Researcher: A glutamate sits on a strand of the target, a charge among largely hydrophobic neighbours, and a nanobody is modelled against it. The target is an (S)-ureidoglycine aminohydrolase cupin domain-containing protein from Hyphomicrobiales.

Its sequence is: MTMPIFNIADDIDLTPAMPAQGREGGSYRRQIWQDSTENGTIVAVWKAEPGIYNYPGRDLEETFVVVEGEAIYSQADETPVTIGPGTIVSIARGVPSRLEILSPFRKLATVIPKP

The starting nanobody is: QVQLAETGGGLVQPGGARTLSCAASESIFKTYIMGWYRQAPGKPRELVAEIFPLGFTNYGDSLKGRFTISRDNAANTVNLQMNNLAPEDTALYYCNARRKTYRKAYDYWGQGTQVTVSS

Predicted starting complex, target first:
Amino acid sequence: MTMPIFNIADDIDLTPAMPAQGREGGSYRRQIWQDSTENGTIVAVWKAEPGIYNYPGRDLEETFVVVEGEAIYSQADETPVTIGPGTIVSIARGVPSRLEILSPFRKLATVIPKP
Amino acid sequence: QVQLAETGGGLVQPGGARTLSCAASESIFKTYIMGWYRQAPGKPRELVAEIFPLGFTNYGDSLKGRFTISRDNAANTVNLQMNNLAPEDTALYYCNARRKTYRKAYDYWGQGTQVTVSS
């Protein structure tokens, strides 16, 4: 059994691109790990160019840490907050959010699609 | 130190139009939420409109449609187009630039520019 080891700074192959549903601009997600159990937990590095990324309330939970770049982030109608490297964000199931990416951006995200 | 330079105020007839402009440094313009607030005599300061670095906008209640906020990236200005002005719009209009991080909030104001709508 080979232990998967990655560096967050590793070059991410953007081919094929994986546009995020309901979002604008170029983005790419590289899945690092997927739980083969019933919940289907995903760990991924998400890379995006500057742009506006709107997320409807999704049937999933997400926690991410910003690794590179700066964005203005808000959940629902909460006060927008500028986030950058080291910032951790937790997104509850069903909560809409908006990520306005101001510079080339990377995040490490854990996504739990099933309760 | 942050400098916000407001222009465009003055006297206007009811039903008239006016454009306010706020210039900021490139770094403020590219990273801060910028906007316009107003304060009439004896009233609290209220949001008129704000605009995010990439163009997302919010407006104060009942002002959308008459007032439009926009960005001019070549001039590093945020502009407020005000249409169908009424005496109730008479106020000191302030440019604002704000940015909030997890640890700190930055909130800068211009000196204000007076708009007076004579009846």
């Amino acid at each position: 059994m080979t232990m998967p080891i990655f560096n967050i700074a590793d070059d991410i192959d953007l081919t094929p691109a994986m546009p995020a549903q309901g979002r604008e601009g170029g983005s790419y997600r590289r899945q690092i790990w997927q739980d083969s159990t019933e919940n289907g937990t995903i760990v991924a590095v998400w890379k995006a160019e500057p742009g506006i990324y709107n997320y409807p309330g999704r049937d999933l939970e997400e926690t991410f840490v910003v690794v590179e770049g700066e964005a203005i982030y808000s959940q629902a109608d909460e006060t927008p907050v500028t986030i950058g490297p080291g910032t951790i964000v937790s997104i509850a199931r069903g909560v809409p959010s908006r990520l306005e990416i101001l510079s080339p951006f990377r995040k490490l995200a854990t996504v739990i699609p099933k309760p | 130190q942050v400098q916000l330079a407001e222009t465009g105020g003055g006297l206007v007839q009811p039903g008239g139009a006016r454009t306010l402009s706020c210039a900021a440094s490139e770094s403020i313009f590219k990273t801060y939420i910028m906007g316009w607030y107003r304060q009439a005599p004896g009233k609290p300061r209220e949001l008129v409109a704000e605009i995010f670095p990439l163009g997302f906008t919010n407006y104060g209640d009942s002002l959308k449609g008459r007032f439009t906020i926009s960005r001019d990236n070549a001039a590093n200005t945020v502009n407020l187009q005000m249409n169908n002005l009424a005496p109730e719009d008479t106020a000191l209009y302030y440019c604002n630039a704000r940015r909030k991080t997890y640890r700190k909030a930055y909130d800068y104001w211009g000196q204000g520019t007076q708009v007076t709508v004579s009846s």

Modeller: That glutamate is target E100, and the binder's CDR2 lies over it, while CDR3 meets target E70, V81 and T82. Numbering runs sequentially along each chain, with no antibody scheme. Every structure and binding verdict here is a prediction from a modelled interface, not a measurement. Each variant is compared with the parent, the best design so far.

Researcher: In your opinion, do the swaps L54F and T101A push predicted affinity up or down?

Modeller: Down, sharply. Binder L54 nestles against target G51, I52, E100 and L102, whereas binder T101 only grazes the target. The variant has no reliable pose, so blaming position 54 is just an inference.

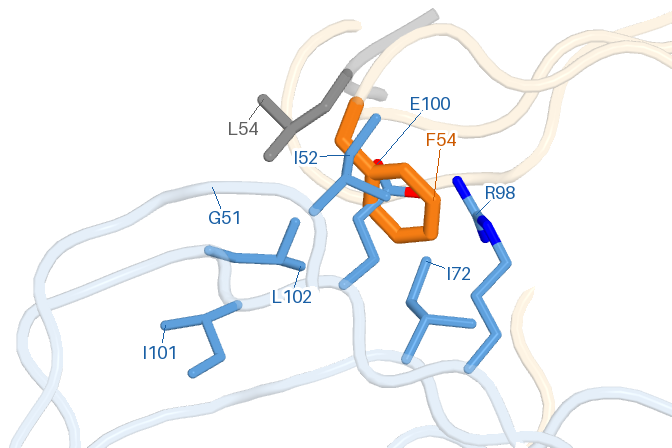
L54F overlaid on the parent's pose near target I52, E100 and L102, with the old side chain gray, the new one orange and target residues blue. Throughout, dashed lines are the polar contacts of just the one model drawn; the description keeps to bonds found in a majority of the models.

Researcher: Do F56I and R99K leave predicted affinity intact?

Modeller: It actually increases greatly, and this becomes the parent. Binder F56 rested on target R98 alone, while isoleucine also reaches target I52, plausibly a snugger hydrophobic fit. Binder K99 keeps arginine's salt bridge to target E70 and its contact with T82. Either swap could be responsible.

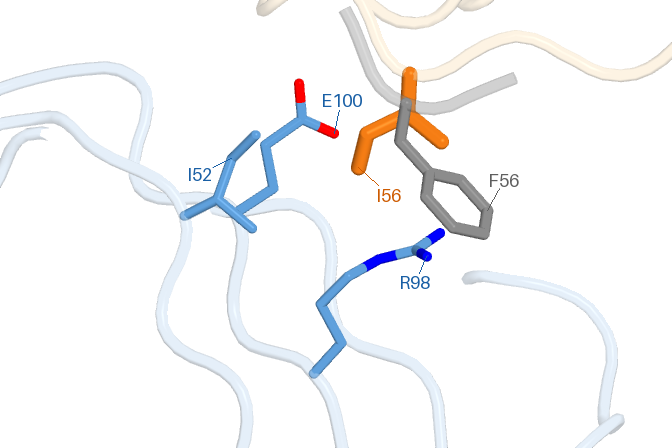
F56I beside target I52, R98 and E100.

Researcher: Tell me what F52H, Y102L and A105E do to modelled affinity.

Modeller: They raise it, and all three carry forward. Binder H52 gives up phenylalanine's contacts with target I72 and P80 but hydrogen-bonds to E100, whose carboxylate may prefer a polar partner. That glutamate also gains contact with binder I56 and loses a backbone hydrogen bond from binder L54. Binder position 102 stays marginal and 105 makes no lasting contact, though no swap is isolated.

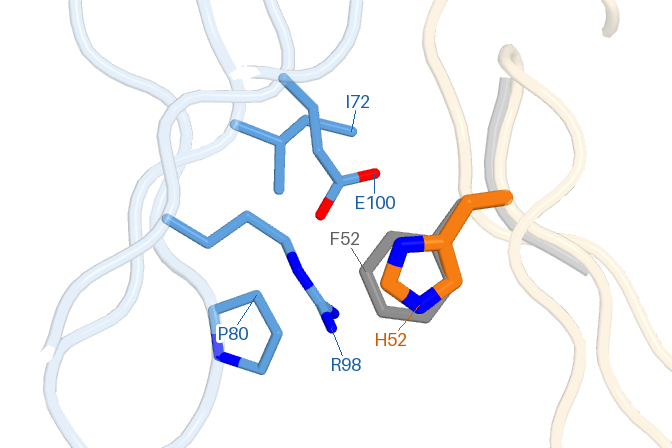
F52H among target I72, P80, R98 and E100.

Researcher: Assume H52F, I56F and K100A are introduced. Is binding predicted to drop?

Modeller: Yes, steeply, with no dependable pose. Phenylalanine cannot make binder H52's hydrogen bond, and alanine shortens binder K100, which lies against target V81. Either loss, or the reversal at 56, could contribute.

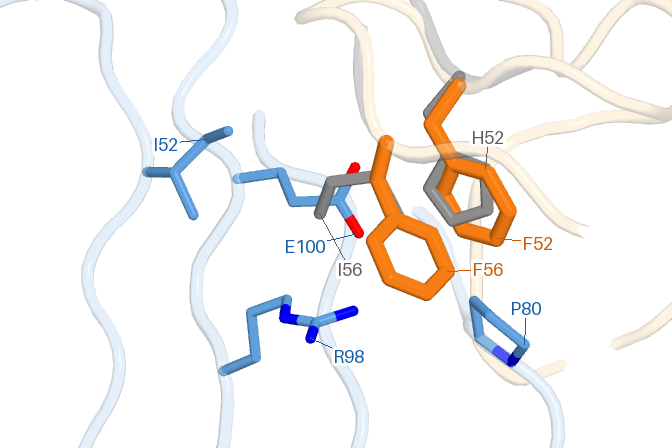
H52F and I56F overlaid on the parent's pose near target I52, R98 and E100.

Researcher: Would a variant with K100G, T101I and L102I outcompete the parent?

Modeller: No, it is predicted to lose heavily, and its placement is uncertain. Binder K100 forms a backbone-to-backbone hydrogen bond with target T82. Glycine could too, but its flexibility and missing side chain may loosen that pairing. The other two positions scarcely touch the target.

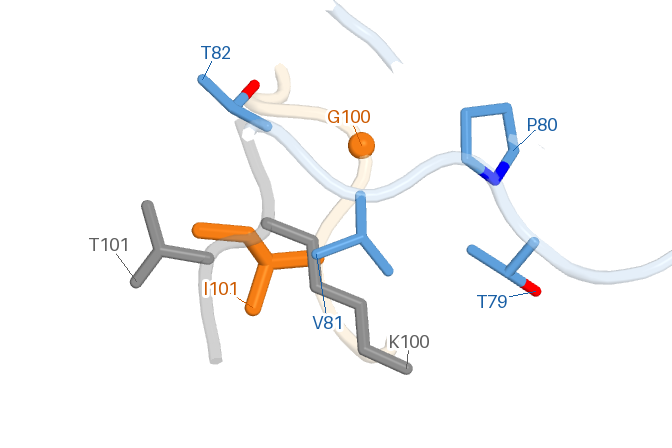
K100G and T101I overlaid on the parent's pose along target T79 to T82.

Researcher: Which way do P53R, I56L and L102F push expected affinity?

Modeller: Far down. Binder P53 fits against target I72 and L102, a hydrophobic spot that probably suits a compact ring better than a long, charged arginine. With three swaps and no trustworthy pose, that remains conjecture.

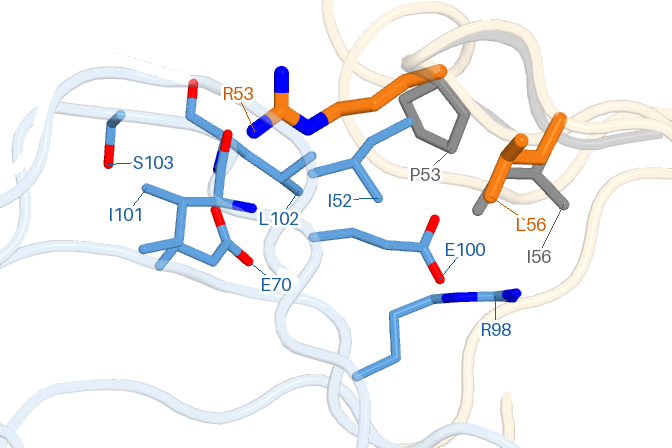
P53R and I56L overlaid on the parent's pose near target I52, E100 and L102.

Researcher: Does predicted affinity survive L54I, I56V and K100D?

Modeller: No, it plunges, and no convincing pose emerges. The first two swaps reshape side chains that both touch target I52, and the third reverses a charge beside target V81. Their effects cannot be separated.

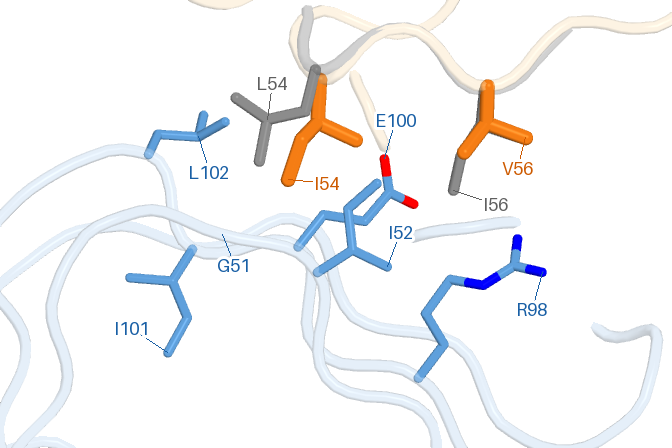
L54I and I56V overlaid on the parent's pose near target I52, R98 and E100.

Researcher: What do I33L, L54F and L102T do to computed affinity?

Modeller: They lower it. Binder residue 33 moves from target P80 to I72, and binder 102 stays peripheral. Binder F54 keeps leucine's partners and adds target P50 and I101, so the contacts don't readily explain the decline.

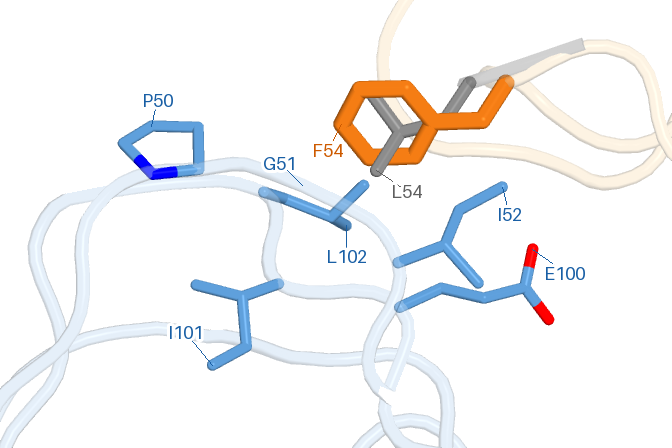
L54F with target P50, G51, I52, E100, I101 and L102.

Researcher: Suppose K99R, K100L and L102E go in. Is binding predicted to fall?

Modeller: Yes, a long way, leaving no credible pose. Arginine at binder 99 bridges to target E70 in the starting design, so it can be accommodated. Replacing binder K100 and adding an acid also makes CDR3 less positive, perhaps unhelpful near that glutamate.

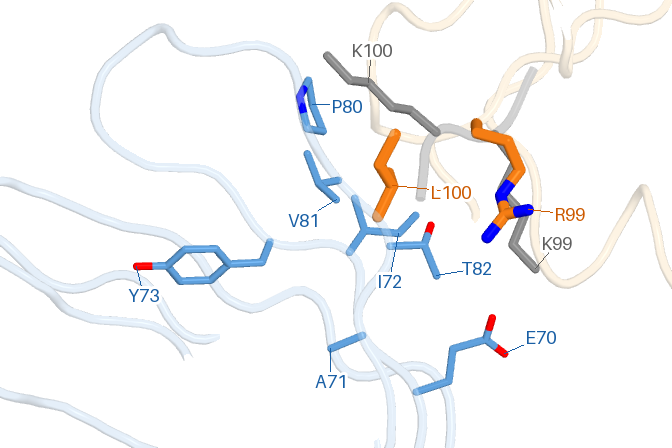
K99R and K100L overlaid on the parent's pose near target E70, V81 and T82.

Researcher: Would K30R with L54V beat the parent to the target?

Modeller: No, it is expected to lose badly. Binder V54 still touches target I52 and E100 but lets go of G51 and L102, suggesting valine is too short to span the patch. Binder residue 30 only brushes the target either way.

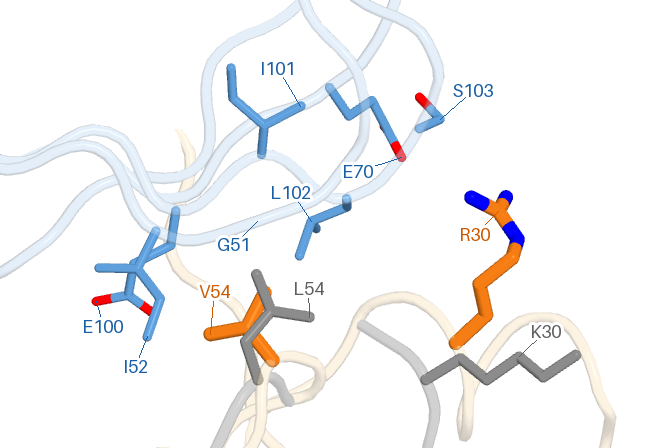
L54V and K30R near target I52, E70, E100 and L102.

Researcher: What is your view of I56L, K99Q and K100Q: predicted affinity up or down?

Modeller: Down a great deal, without a reliable pose. Neutral glutamine cannot reproduce the salt bridge from binder K99 to target E70. That is a likely cost, though the other swaps also alter contact residues.

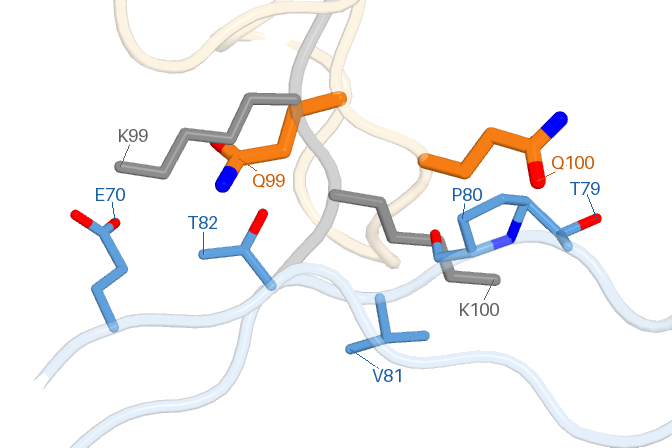
K99Q and K100Q overlaid on the parent's pose near target E70, V81 and T82.

Researcher: Do H52R, L54G and I56P leave modelled affinity intact?

Modeller: No, it drops severely, and the binder cannot be placed with confidence. All three parent residues touch target E100. Glycine removes a hydrophobic side chain and proline constrains the backbone, so CDR2 may lose both surface and shape.

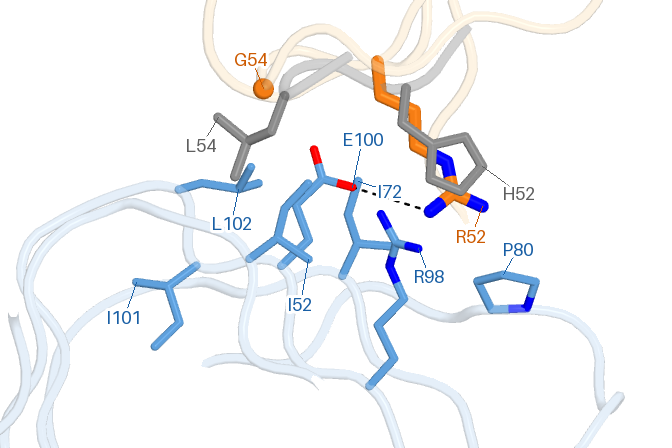
H52R and L54G near target I52, I72, E100 and L102.

Researcher: Tell me how I33R, L54Q and I56F affect predicted affinity.

Modeller: They reduce it. Binder R33 still rests on target P80. Binder Q54 gains a backbone hydrogen bond to target E100 but loses target L102, and binder F56 retains only target R98. Thinner hydrophobic contact is a plausible cause.

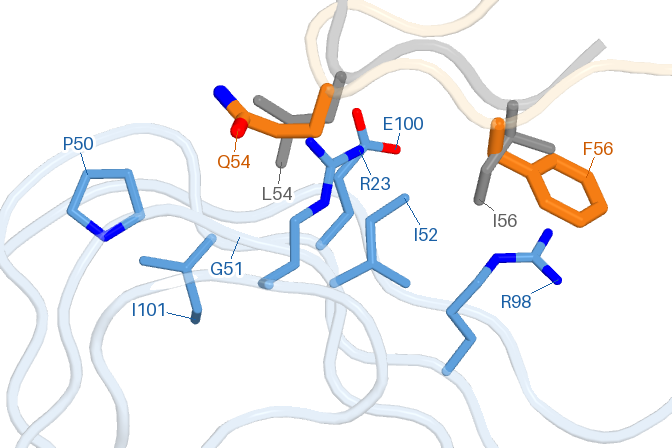
L54Q and I56F near target G51, I52, R98 and E100.

Researcher: Assume H52R and L54Q instead. Is binding predicted to drop?

Modeller: Yes, greatly. Binder R52 forms a salt bridge with target E100 but comes close to the like charge of target R98, which may offset it. Binder Q54 hydrogen-bonds to the backbone of target I101 while losing its packing against E100 and L102, and binder I33 leaves target P80.

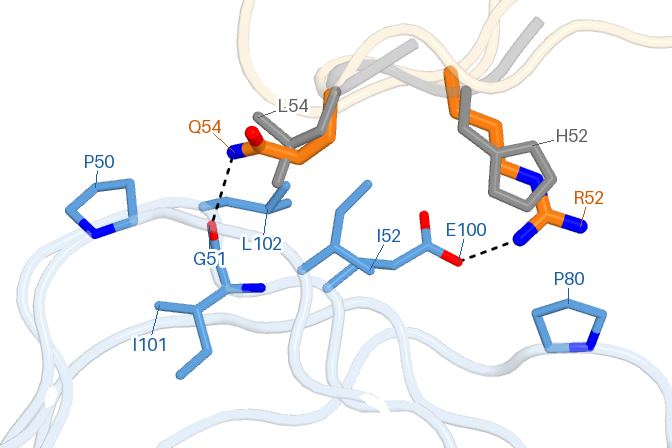
H52R and L54Q near target I52, P80, E100 and I101.

Researcher: Would the variant with I56F and T101L outcompete the parent?

Modeller: No, it is predicted to fall far behind. The pose shifts, neither new side chain holds a steady contact, and binder L54 slips off target E100. Losing binder I56's fit against target I52, R98 and E100 may be the main cost.

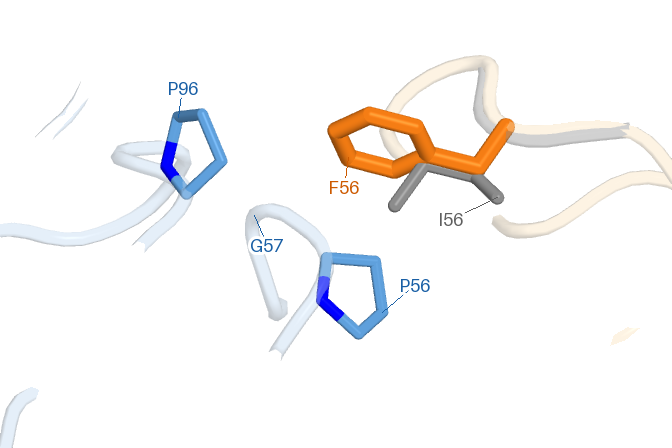
I56F, with the parent laid onto the new pose, near target P56, G57 and P96.

Researcher: Do T31S, L54T and K99H move computed affinity up or down?

Modeller: Well down, with no dependable pose. Binder T31 and L54 both lean on target L102, and both shrink. Histidine, mostly uncharged, is probably also a poorer partner than lysine for target E70.

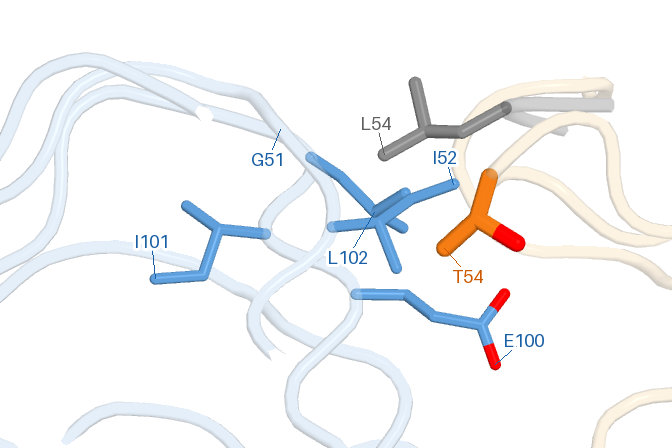
L54T overlaid on the parent's pose near target G51, I52, E100 and L102.

Researcher: Is expected affinity preserved with L54P, I56V and L102Y?

Modeller: No, it falls steeply, and the pose is unresolved. Proline at binder 54 may distort CDR2, while valine at 56 offers less reach toward target I52 and R98. Binder 102 has little contact to lose.

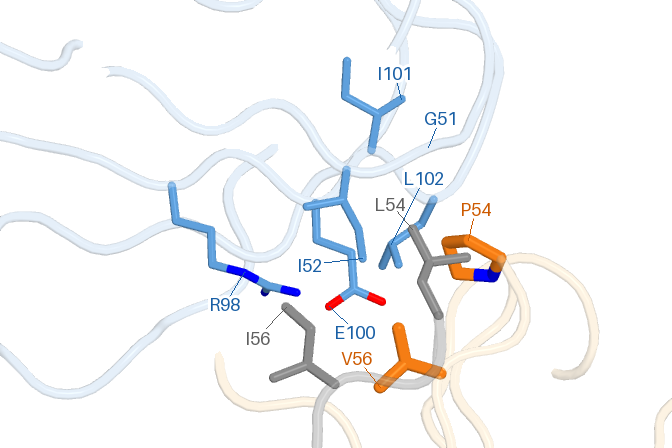
L54P and I56V near target I52, R98, E100 and L102.

Researcher: What do L54F, I56R and K99G do to predicted affinity?

Modeller: They lower it drastically. Glycine at binder 99 removes the salt bridge to target E70, and arginine at binder 56 would put a positive charge by target R98. Without a credible pose, that repulsion is only inferred.

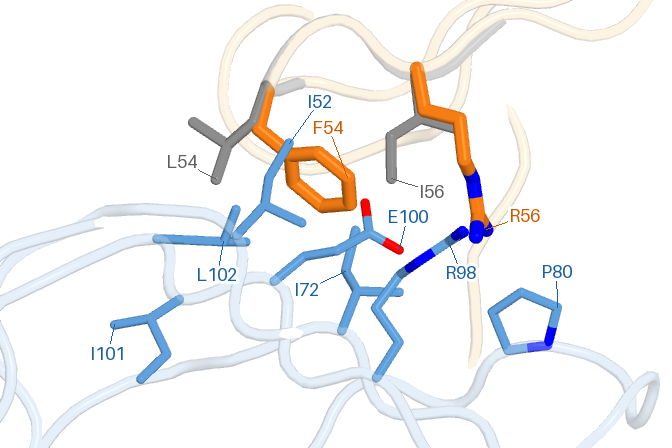
L54F and I56R overlaid on the parent's pose near target I52, R98 and E100.

Researcher: Which design comes out best overall?

Modeller: The one carrying F52H, F56I, R99K, Y102L and A105E. It is predicted to bind far better than the start, with a confidently modelled interface.

Its sequence is: QVQLAETGGGLVQPGGARTLSCAASESIFKTYIMGWYRQAPGKPRELVAEIHPLGITNYGDSLKGRFTISRDNAANTVNLQMNNLAPEDTALYYCNARKKTLRKEYDYWGQGTQVTVSS

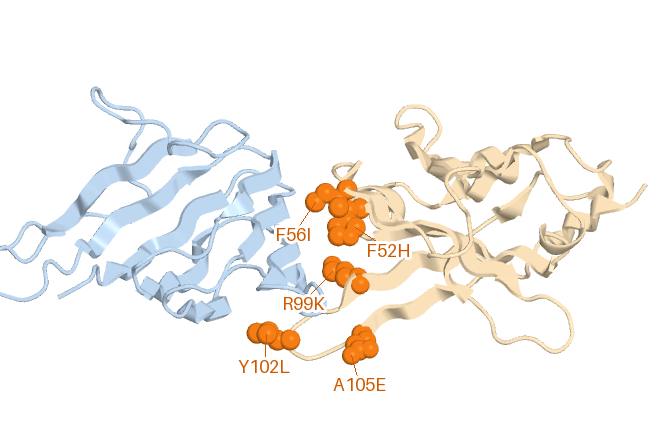
The whole final complex, target pale blue and binder pale orange, with side chains that differ from the start as orange spheres.

Researcher: So what does this target want from a binder?

Modeller: The predictions favor a CDR2 that gives target E100 a hydrogen-bond partner, here histidine at binder 52, and covers the surrounding surface with well-fitted nonpolar side chains. Binder P53 meets target I72 and L102, binder L54 spans target G51, I52 and L102, and binder I56 lies across target I52 and R98. From CDR1, binder T31 and I33 add contact with target L102 and P80.

In CDR3, they favor lysine at binder 99, paired with target E70, and lysine at binder 100, resting on target V81 with its backbone bonded to T82. Binder 102 and 105 contribute little direct contact.

They disfavor smaller, polar or aromatic replacements for binder L54, arginine near target R98, and loss of either CDR3 lysine at 99 or 100. Even variants with conservative swaps for binder L54 or I56 fare worse. Since every variant combines swaps, these preferences are inferred from recurring patterns, with no single swap's effect established.